# Fitting a nanobody to a Lacibacter DUF4397 protein

The surface this nanobody covers, on a DUF4397 domain-containing protein from Lacibacter, consists of β-strands and nearby loops, with hydrophobic side chains set among polar and charged ones. All structures and effects on binding described here come from computer prediction, not from laboratory experiments.

Target sequence: MNRTSMKKDRKQLLQLFLLLGVVSSLFYSCKKDMVRGAQMQVHVVNASVGSGSIELLQNLRSIGSFSYLTGLSANAAYRNVDSGFNDYRLRLSNTELAKWFFTNTSGRYSFFICDTATSSKLKYFFLEDAFDTTGLGKQSKIRLVHTSPDADVLELLTTKPSNLLEDSVLVSERAYDGNATATELATTSTFQNFYADTTVFIKLRKKTSGAILKQYQLQFTKGAVYSILVKGYAAKTDADSLSLSVIKHN

Starting nanobody, numbered sequentially along its chain: QVQLQESGGGLVQAGGSLRLSCAASGITISDYVVAWYRQTPGKQRERIAIILNSGITAYVDSVKGRFTISRDDAKNTMYLQMNSLIPEDTAVYYCNLGSTSTSSGDIFWGRGTQVTVSS

The predicted pose of the binder on its target:
């Protein structure tokens, strides 16, 4: 047996063990940093008419419980949660209404819950709250979010501040977002520049008939970003009827 | 139940006058913007006159100086005085209430009344 050959083999084996140890250490550190560093901000909106308090869970950890009309106040209430690939669940009184996996990048999101709070009807979706307020000057930003299950395809109109008899189309077609595809939700999430610090009339128009369903006298603050939320049921005539809410994001 | 009922339409010769009335029941008009619309066959309904609950009025150019919108909140009634009528004024005329509320978005329409202006 050659003694020189045995020394060479031991040296190569030691180098291999050192290399494997270094690779394993780098791999472990990378995974740990990715998990701990990845977060997003979420504002939760419960537009599920007549629901009780719905619990949202991420990886079986409660994000919170949200009664009907939570998140529809004038100001968004963002909370920090994990971003990336997560297990999500919705529960009502220990009954699981939904379970899904979903991936969000880091950033800001609004999470909407709508329709009847049953496993067969409940709808839910994220919108990215991606807005840049630099350079807005005297303008606001708005978007339309459609959470009314029976209101059909809607248009959003505004009066011009200079001429109350002239309407402009802000959104020419918005279907119920509870059934929207990812591509349609990306369109819904987009904010547009709008009037600020002046009174306008905001109108909901049914696309198919041209009927004006609702009209609101509103004013938006310069530099502010809003979601105009359609909620309720067009068929109802009580407090659960078709209506708007205005959510301020900043 | 809310109802808006127009009256005062009909046939009139060019140069004549009509006064349209719209009586509201089941609602108090004082909290609403009052408007008159008109529609010819095959066209979209056009808003031609508006009066705010403050009393501020506005008109489209084609009727300005000839038509006068008014409201009598005590009688829960709105009006459109139409003078110097021309054949192009022939249409179905609708009264309309639009909410001024930031929380209520209610809109109400009348059933419409025909105005026909003969040459």
């Amino acid at each position: 047996m050659n003694r020189t050959s045995m020394k060479k083999d031991r040296k190569q084996l030691l180098q291999l063990f050192l290399l494997l140890g270094v690779v394993s250490s780098l791999f472990y550190s990378c995974k740990k940093d990715m998990v701990r560093g990845a977060q997003m901000q979420v504002h939760v909106v419960n537009a599920s008419v007549g629901s009780g308090s719905i619990e949202l869970l991420q990886n079986l950890r409660s994000i919170g419980s949200f009664s009907y009309l939570t998140g529809l106040s004038a100001n968004a209430a963002y909370r920090n949660v994990d971003s990336g690939f997560n297990d999500y669940r919705l529960r009502l009184s220990n009954t699981e209404l939904a379970k899904w996996f979903f991936t969000n990048t880091s950033g800001r999101y609004s999470f909407f819950i709508c329709d009847t709070a049953t496993s067969s009807k409940l709808k839910y979706f994220f919108l990215e709250d991606a807005f840049d307020t630099t350079g807005l000057g005297k303008q606001s930003k708005i978007r339309l979010v459609h959470t009314s299950p029976d209101a059909d395809v809607l248009e959003l109109l505004t009066t011009k501040p200079s001429n109350l008899l002239e309407d402009s189309v802000l959104v020419s077609e918005r279907a119920y977002d509870g059934n929207a595809t990812a591509t349609e939700l990306a369109t819904t999430s987009t904010f547009q520049n709008f009037y600020a610090d002046t009174t306008v009339f905001i109108k909901l128009r049914k696309k198919t008939s041209g009927a004006i369903l609702k009209q609101y006298q509103l004013q938006f603050t310069k530099g502010a970003v809003y979601s105009i939320l359609v909620k309720g049921y067009a068929a109802k005539t009580d407090a659960d009827s078709l209506s708007l809410s205005v959510i301020k994001h900043n | 139940q809310v109802q808006l009922q127009e009256s005062g339409g009909g046939l009139v010769q060019a140069g004549g006058s009509l006064r349209l009335s719209c009586a509201a029941s089941g609602i108090t008009i004082s909290d609403y913007v009052v408007a008159w619309y008109r529609q010819t066959p095959g066209k979209q309904r056009e808003r031609i006159a508006i009066i705010l609950n403050s009393g501020i009025t506005a008109y489209v150019d084609s009727v300005k100086g000839r038509f006068t919108i008014s409201r009598d909140d005590a009688k829960n009634t709105m009006y459109l005085q139409m003078n110097s009528l021309i054949p192009e004024d022939t249409a179905v005329y609708y009264c309309n209430l639009g909410s001024t509320s930031t929380s209520s978005g209610d809109i109400f329409w009348g059933r419409g009344t025909q105005v026909t202006v003969s040459s």

At the start, the nanobody's CDR3 loop lies along target residues Ile212 to Gln217. Nanobody Val33 in CDR1 meets target Phe201, while CDR2 and framework Arg47 cover target Leu164 and Leu165.

## G98E

What happens when G98E puts a glutamate into CDR3?

The result is a large predicted loss. Gly98 only grazes target Gln215, and with glutamate the nanobody cannot be placed reliably. A charge may be hard to accommodate so near the target strand. The starting design remains the current lead.

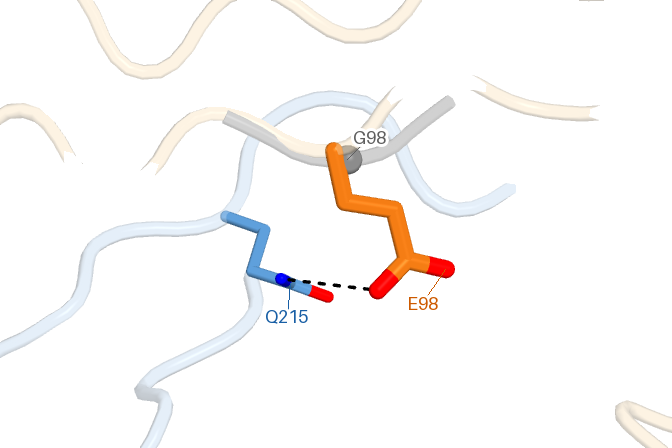
G98E beside target Gln215, with the old residue in gray, the new side chain in orange and the target in blue. Here and below, any dashes link polar atoms that lie close in one sampled model; only those that persist from model to model count as bonds in the text.

## S104G

How does the design fare with S104G, also in CDR3?

The mutation is predicted to impair binding and is dropped. Ser104 makes marginal contact with target Gln215 and Tyr216, and the glycine version has no dependable binding geometry. So little contact hardly explains the loss, though glycine might make the loop too flexible.

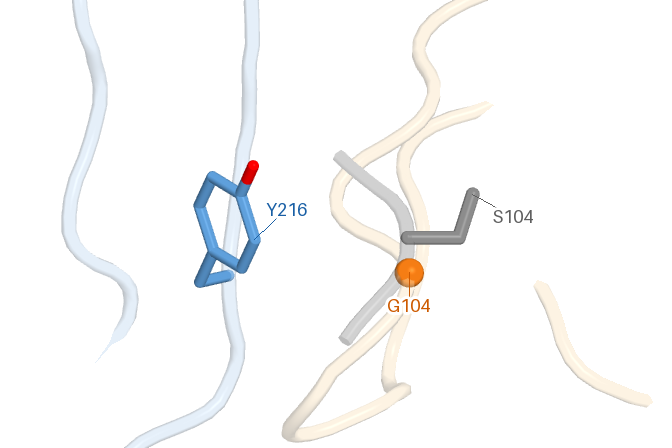
S104G near target Tyr216.

## I107F

What comes of I107F, which trades a branched CDR3 side chain for an aromatic one?

It is predicted to destabilize the complex, so isoleucine stays. Ile107 rests against target Ile212, Lys214 and Gln215, whereas the phenylalanine design has an uncertain placement. Both residues are hydrophobic, which suggests that shape or size matters here.

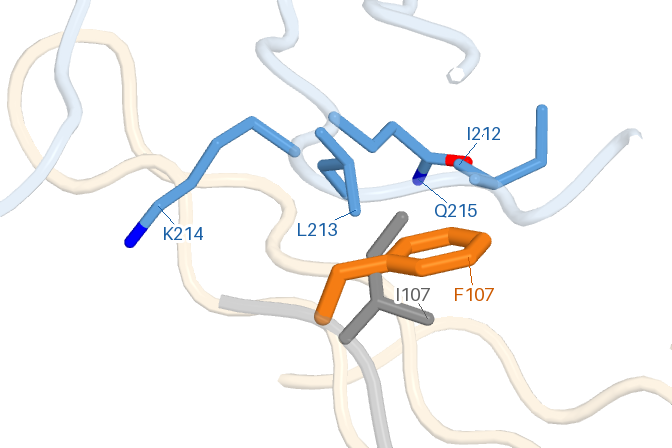
I107F with target Ile212, Leu213, Lys214 and Gln215.

## G105D

What does an aspartate do in CDR3 when introduced by G105D?

It is predicted to impair binding severely, leaving the current lead unchanged. Gly105 forms a backbone-to-backbone hydrogen bond with target Gln215, and no convincing complex emerges after the mutation. Such close pairing of main chains may leave no room for a side chain.

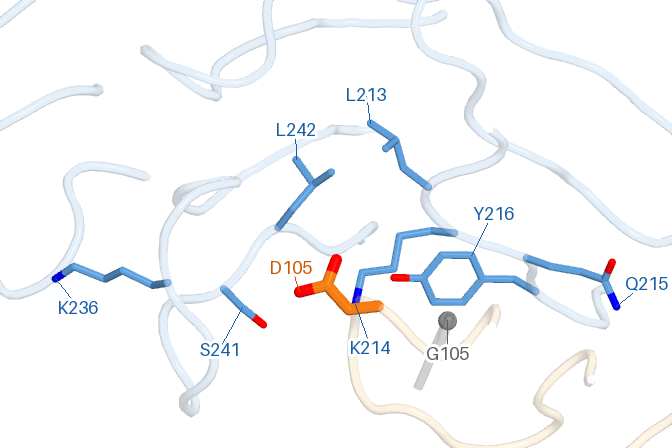
G105D overlaid on the earlier design's pose, near target Lys214, Gln215 and Tyr216.

## S104Y

How does position 104 respond to the aromatic ring of S104Y?

This mutation brings a predicted gain, and the design becomes the current lead. Like the serine, Tyr104 only brushes target Gln215 and Tyr216, so the contacts do not explain the difference. Given the glycine result, one possibility is that a larger side chain restrains the loop.

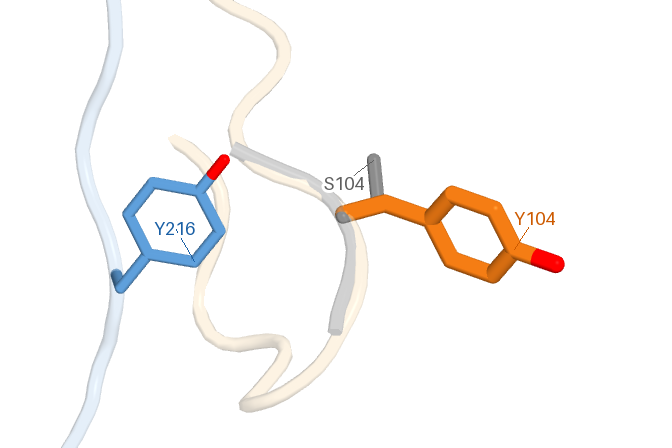
S104Y near target Tyr216.

## S101R

What follows when S101R adds a long, positive side chain to CDR3?

A large predicted loss follows, and serine is retained. The backbone of Ser101 hydrogen-bonds to that of target Gln217, but the arginine design finds no trustworthy position. Although this bond needs no side chain, arginine's bulk or charge could disturb the alignment it requires.

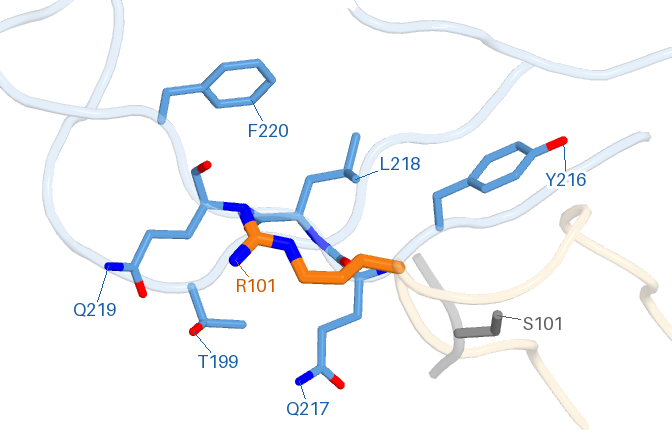
S101R overlaid on the earlier design's pose, near target Gln217, Leu218 and Gln219.

## A58L

Over in CDR2, what is the effect of A58L?

It is predicted to destabilize the complex greatly and is not kept. Ala58 sits against target Leu165, while the leucine design cannot be positioned with confidence. Leucine suits a hydrophobic neighbor chemically, so the likely problem is space: a methyl group may already fill the gap.

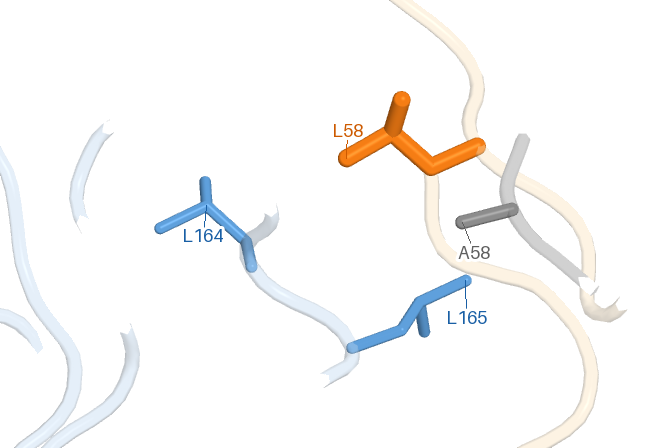
A58L with target Leu164 and Leu165.

## T100A

What does trimming a CDR3 side chain with T100A do?

It yields a large predicted gain and joins S104Y in the current lead. Ala100 lies against target Gln217 just as threonine does, and nanobody Gly98 gains a backbone hydrogen bond to target Gln215. Removing the branched side chain may let the loop settle more closely along the strand.

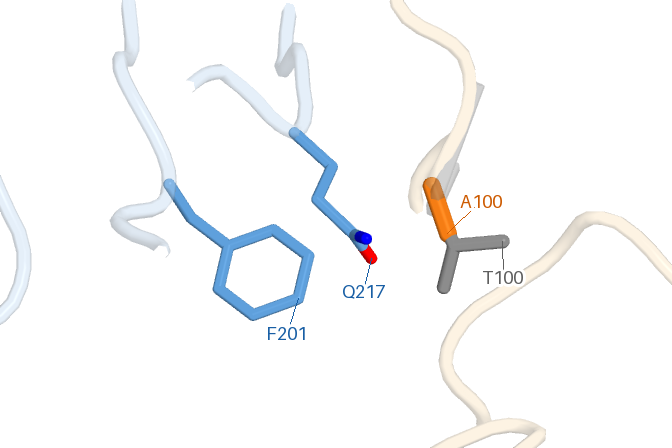
T100A with target Phe201 and Gln217.

## A100P, Y104F and I107P

How do the CDR3 mutations A100P, Y104F and I107P behave together?

They are predicted to impair binding sharply, and none is carried forward. In the current lead, Ala100 contacts target Gln217, Tyr104 skims target Gln215 and Tyr216, and Ile107 covers target Ile212 through Gln215. The new design has no reliable placement. Proline restricts the backbone and removes its amide hydrogen, which could upset strand pairing, but no single mutation can be blamed.

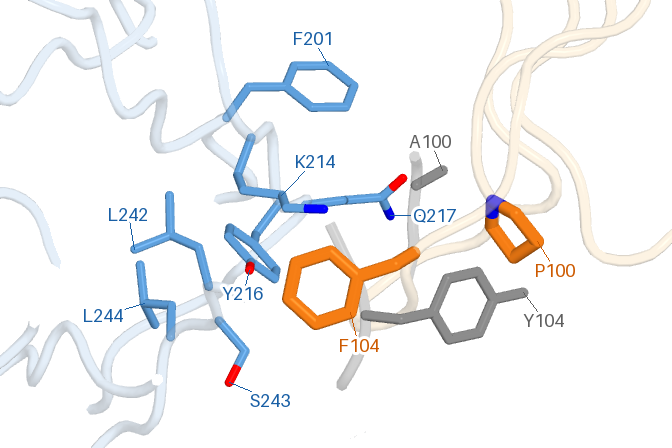
Y104F and A100P among target residues including Phe201, Tyr216 and Gln217.

## S103D

What difference does a negative charge from S103D make?

Predicted binding is essentially unchanged, so the current lead keeps its serine. Either residue has only glancing contact with target Tyr216. This part of CDR3 probably faces solvent, where a charge costs little and adds little.

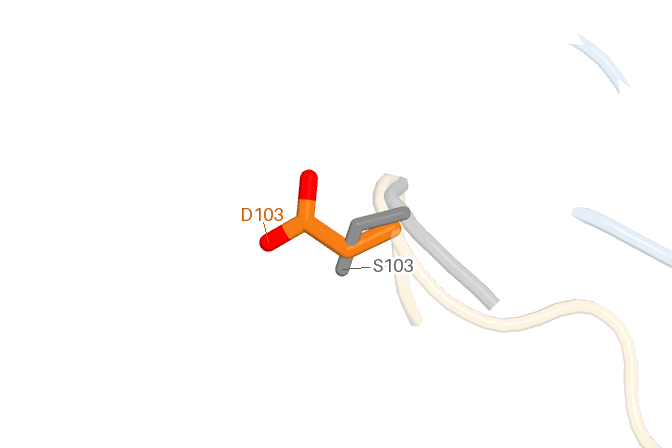
S103D, with no target residue close enough to be drawn.

## Y59M, G98M and T102K

What happens when Y59M on the CDR2 side accompanies G98M and T102K in CDR3?

The combination is predicted to improve binding, and all three enter the current lead. Met98 nestles against target Ile212 and Gln215, replacing the glycine's backbone hydrogen bond to Gln215. Before and after, position 59 only grazes target Leu165, and position 102 skims target Tyr216 to Leu218. Elsewhere, nanobody Arg47 loses its salt bridge to target Asp167, and nanobody Ile107 its packing against Gln215.

Flexible, uncharged methionine plausibly suits the surface around Ile212 better than glutamate does, but its contribution cannot be separated from those of the other mutations.

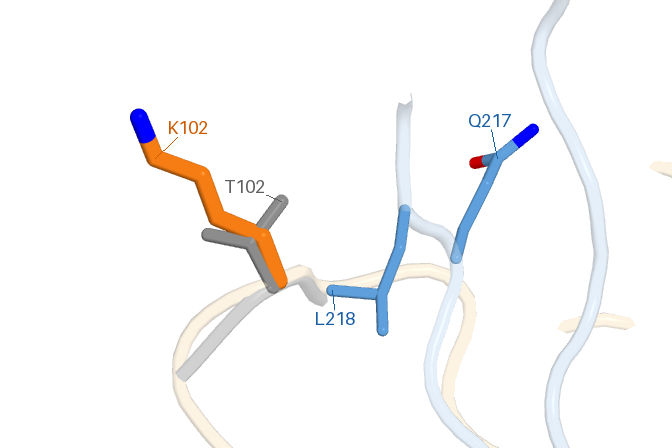
T102K with target Gln217 and Leu218.

## S99H

How does CDR3 take to a histidine at S99H?

The mutation is predicted to destabilize the complex severely, and serine stays. Ser99 hydrogen-bonds through its backbone to target Gln215, whereas the histidine design gives no credible arrangement. The ring may crowd a segment that needs to lie close to the target.

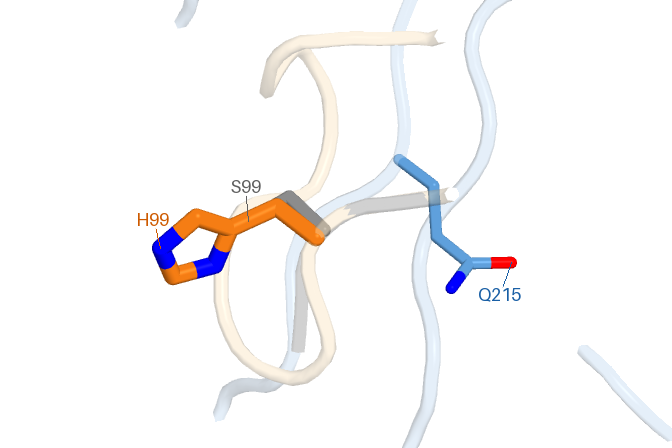
S99H overlaid on the earlier design's pose, beside target Gln215.

## M98L, S99A and D106W

What results from combining M98L, S99A and D106W in CDR3?

The design shows a large predicted loss and is set aside. In the current lead, Met98 contacts target Ile212 and Gln215, Ser99 bonds to Gln215, and Asp106 forms a salt bridge with target Lys214. The new complex is too uncertain to interpret. Tryptophan cannot preserve the charge pair, making it a reasonable suspect, though the other mutations may contribute.

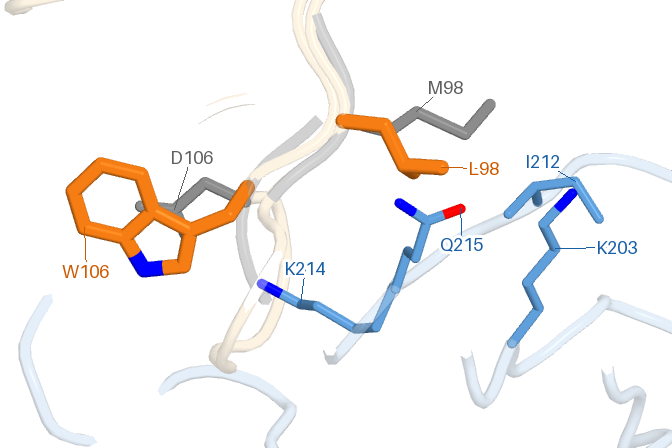
D106W and M98L overlaid on the earlier design's pose, with target Lys203, Ile212, Lys214 and Gln215.

## A58V, S101R and G105Q

What do A58V in CDR2 and S101R and G105Q in CDR3 do jointly?

They are predicted to impair binding greatly, and the current lead stands. Its Ala58 rests on target Leu165, while its Ser101 and Gly105 pair with the backbones of target Gln217 and Gln215, respectively. With all three enlarged, no dependable pose appears. S101R is damaging alone in an earlier design and may suffice here, so the effects of valine and glutamine remain unresolved.

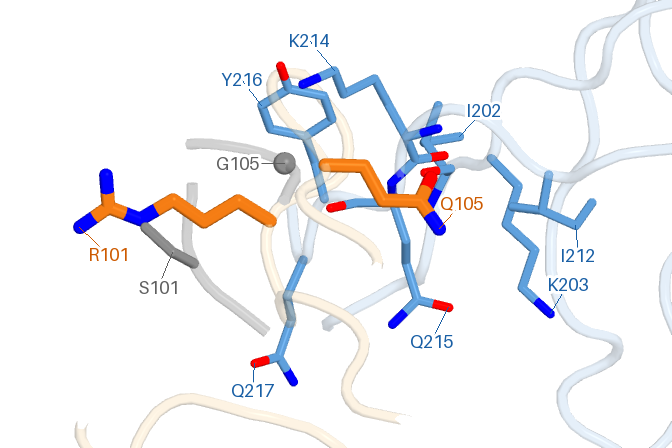
G105Q and S101R overlaid on the earlier design's pose, near target Lys214 through Gln217.

## Which design comes out ahead?

The best design carries Y59M, G98M, T100A, T102K and S104Y. It shows a large predicted gain over the start, with a confidently modelled interface.

Final sequence: QVQLQESGGGLVQAGGSLRLSCAASGITISDYVVAWYRQTPGKQRERIAIILNSGITAMVDSVKGRFTISRDDAKNTMYLQMNSLIPEDTAVYYCNLMSASKSYGDIFWGRGTQVTVSS

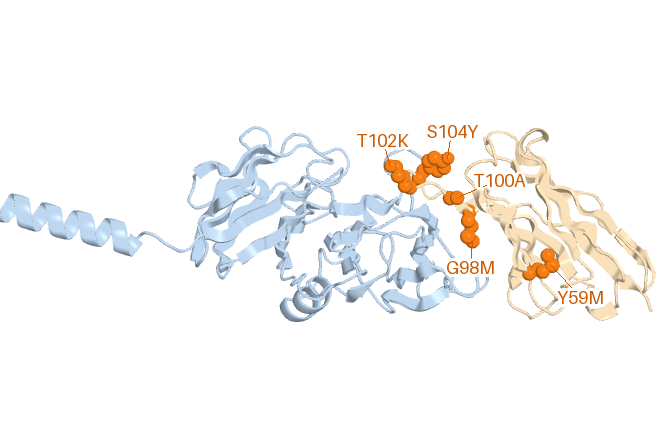
The final complex, with the target in pale blue, the nanobody in pale orange and side chains that differ from the start as orange spheres.

## What does this target want from a binder?

The predictions favor a CDR3 that hydrogen-bonds through its backbone to target Gln215 and Gln217, with small residues along the way: Ser99, Ala100, Ser101 and Gly105. Beside these, they favor a negative Asp106 opposite target Lys214, and nonaromatic hydrophobic side chains, Met98 and Ile107, around target Ile212.

The modelled interface also has a hydrophobic patch, where nanobody Val33, Ile50, Leu52 and a compact Ala58 cover target Leu164, Leu165 and Phe201. Nanobody Arg47 adds a hydrogen bond to the backbone of Leu165. Of these nanobody positions, only 58 is varied here.

The predictions allow more freedom at the margins, accepting Met59, Lys102 and Asp103 and preferring tyrosine to serine or glycine at 104. They disfavor acidic residues at 98 and 105, phenylalanine at 107, added bulk at 58, 99 and 101, and, less certainly, prolines in CDR3 or loss of the charge at 106.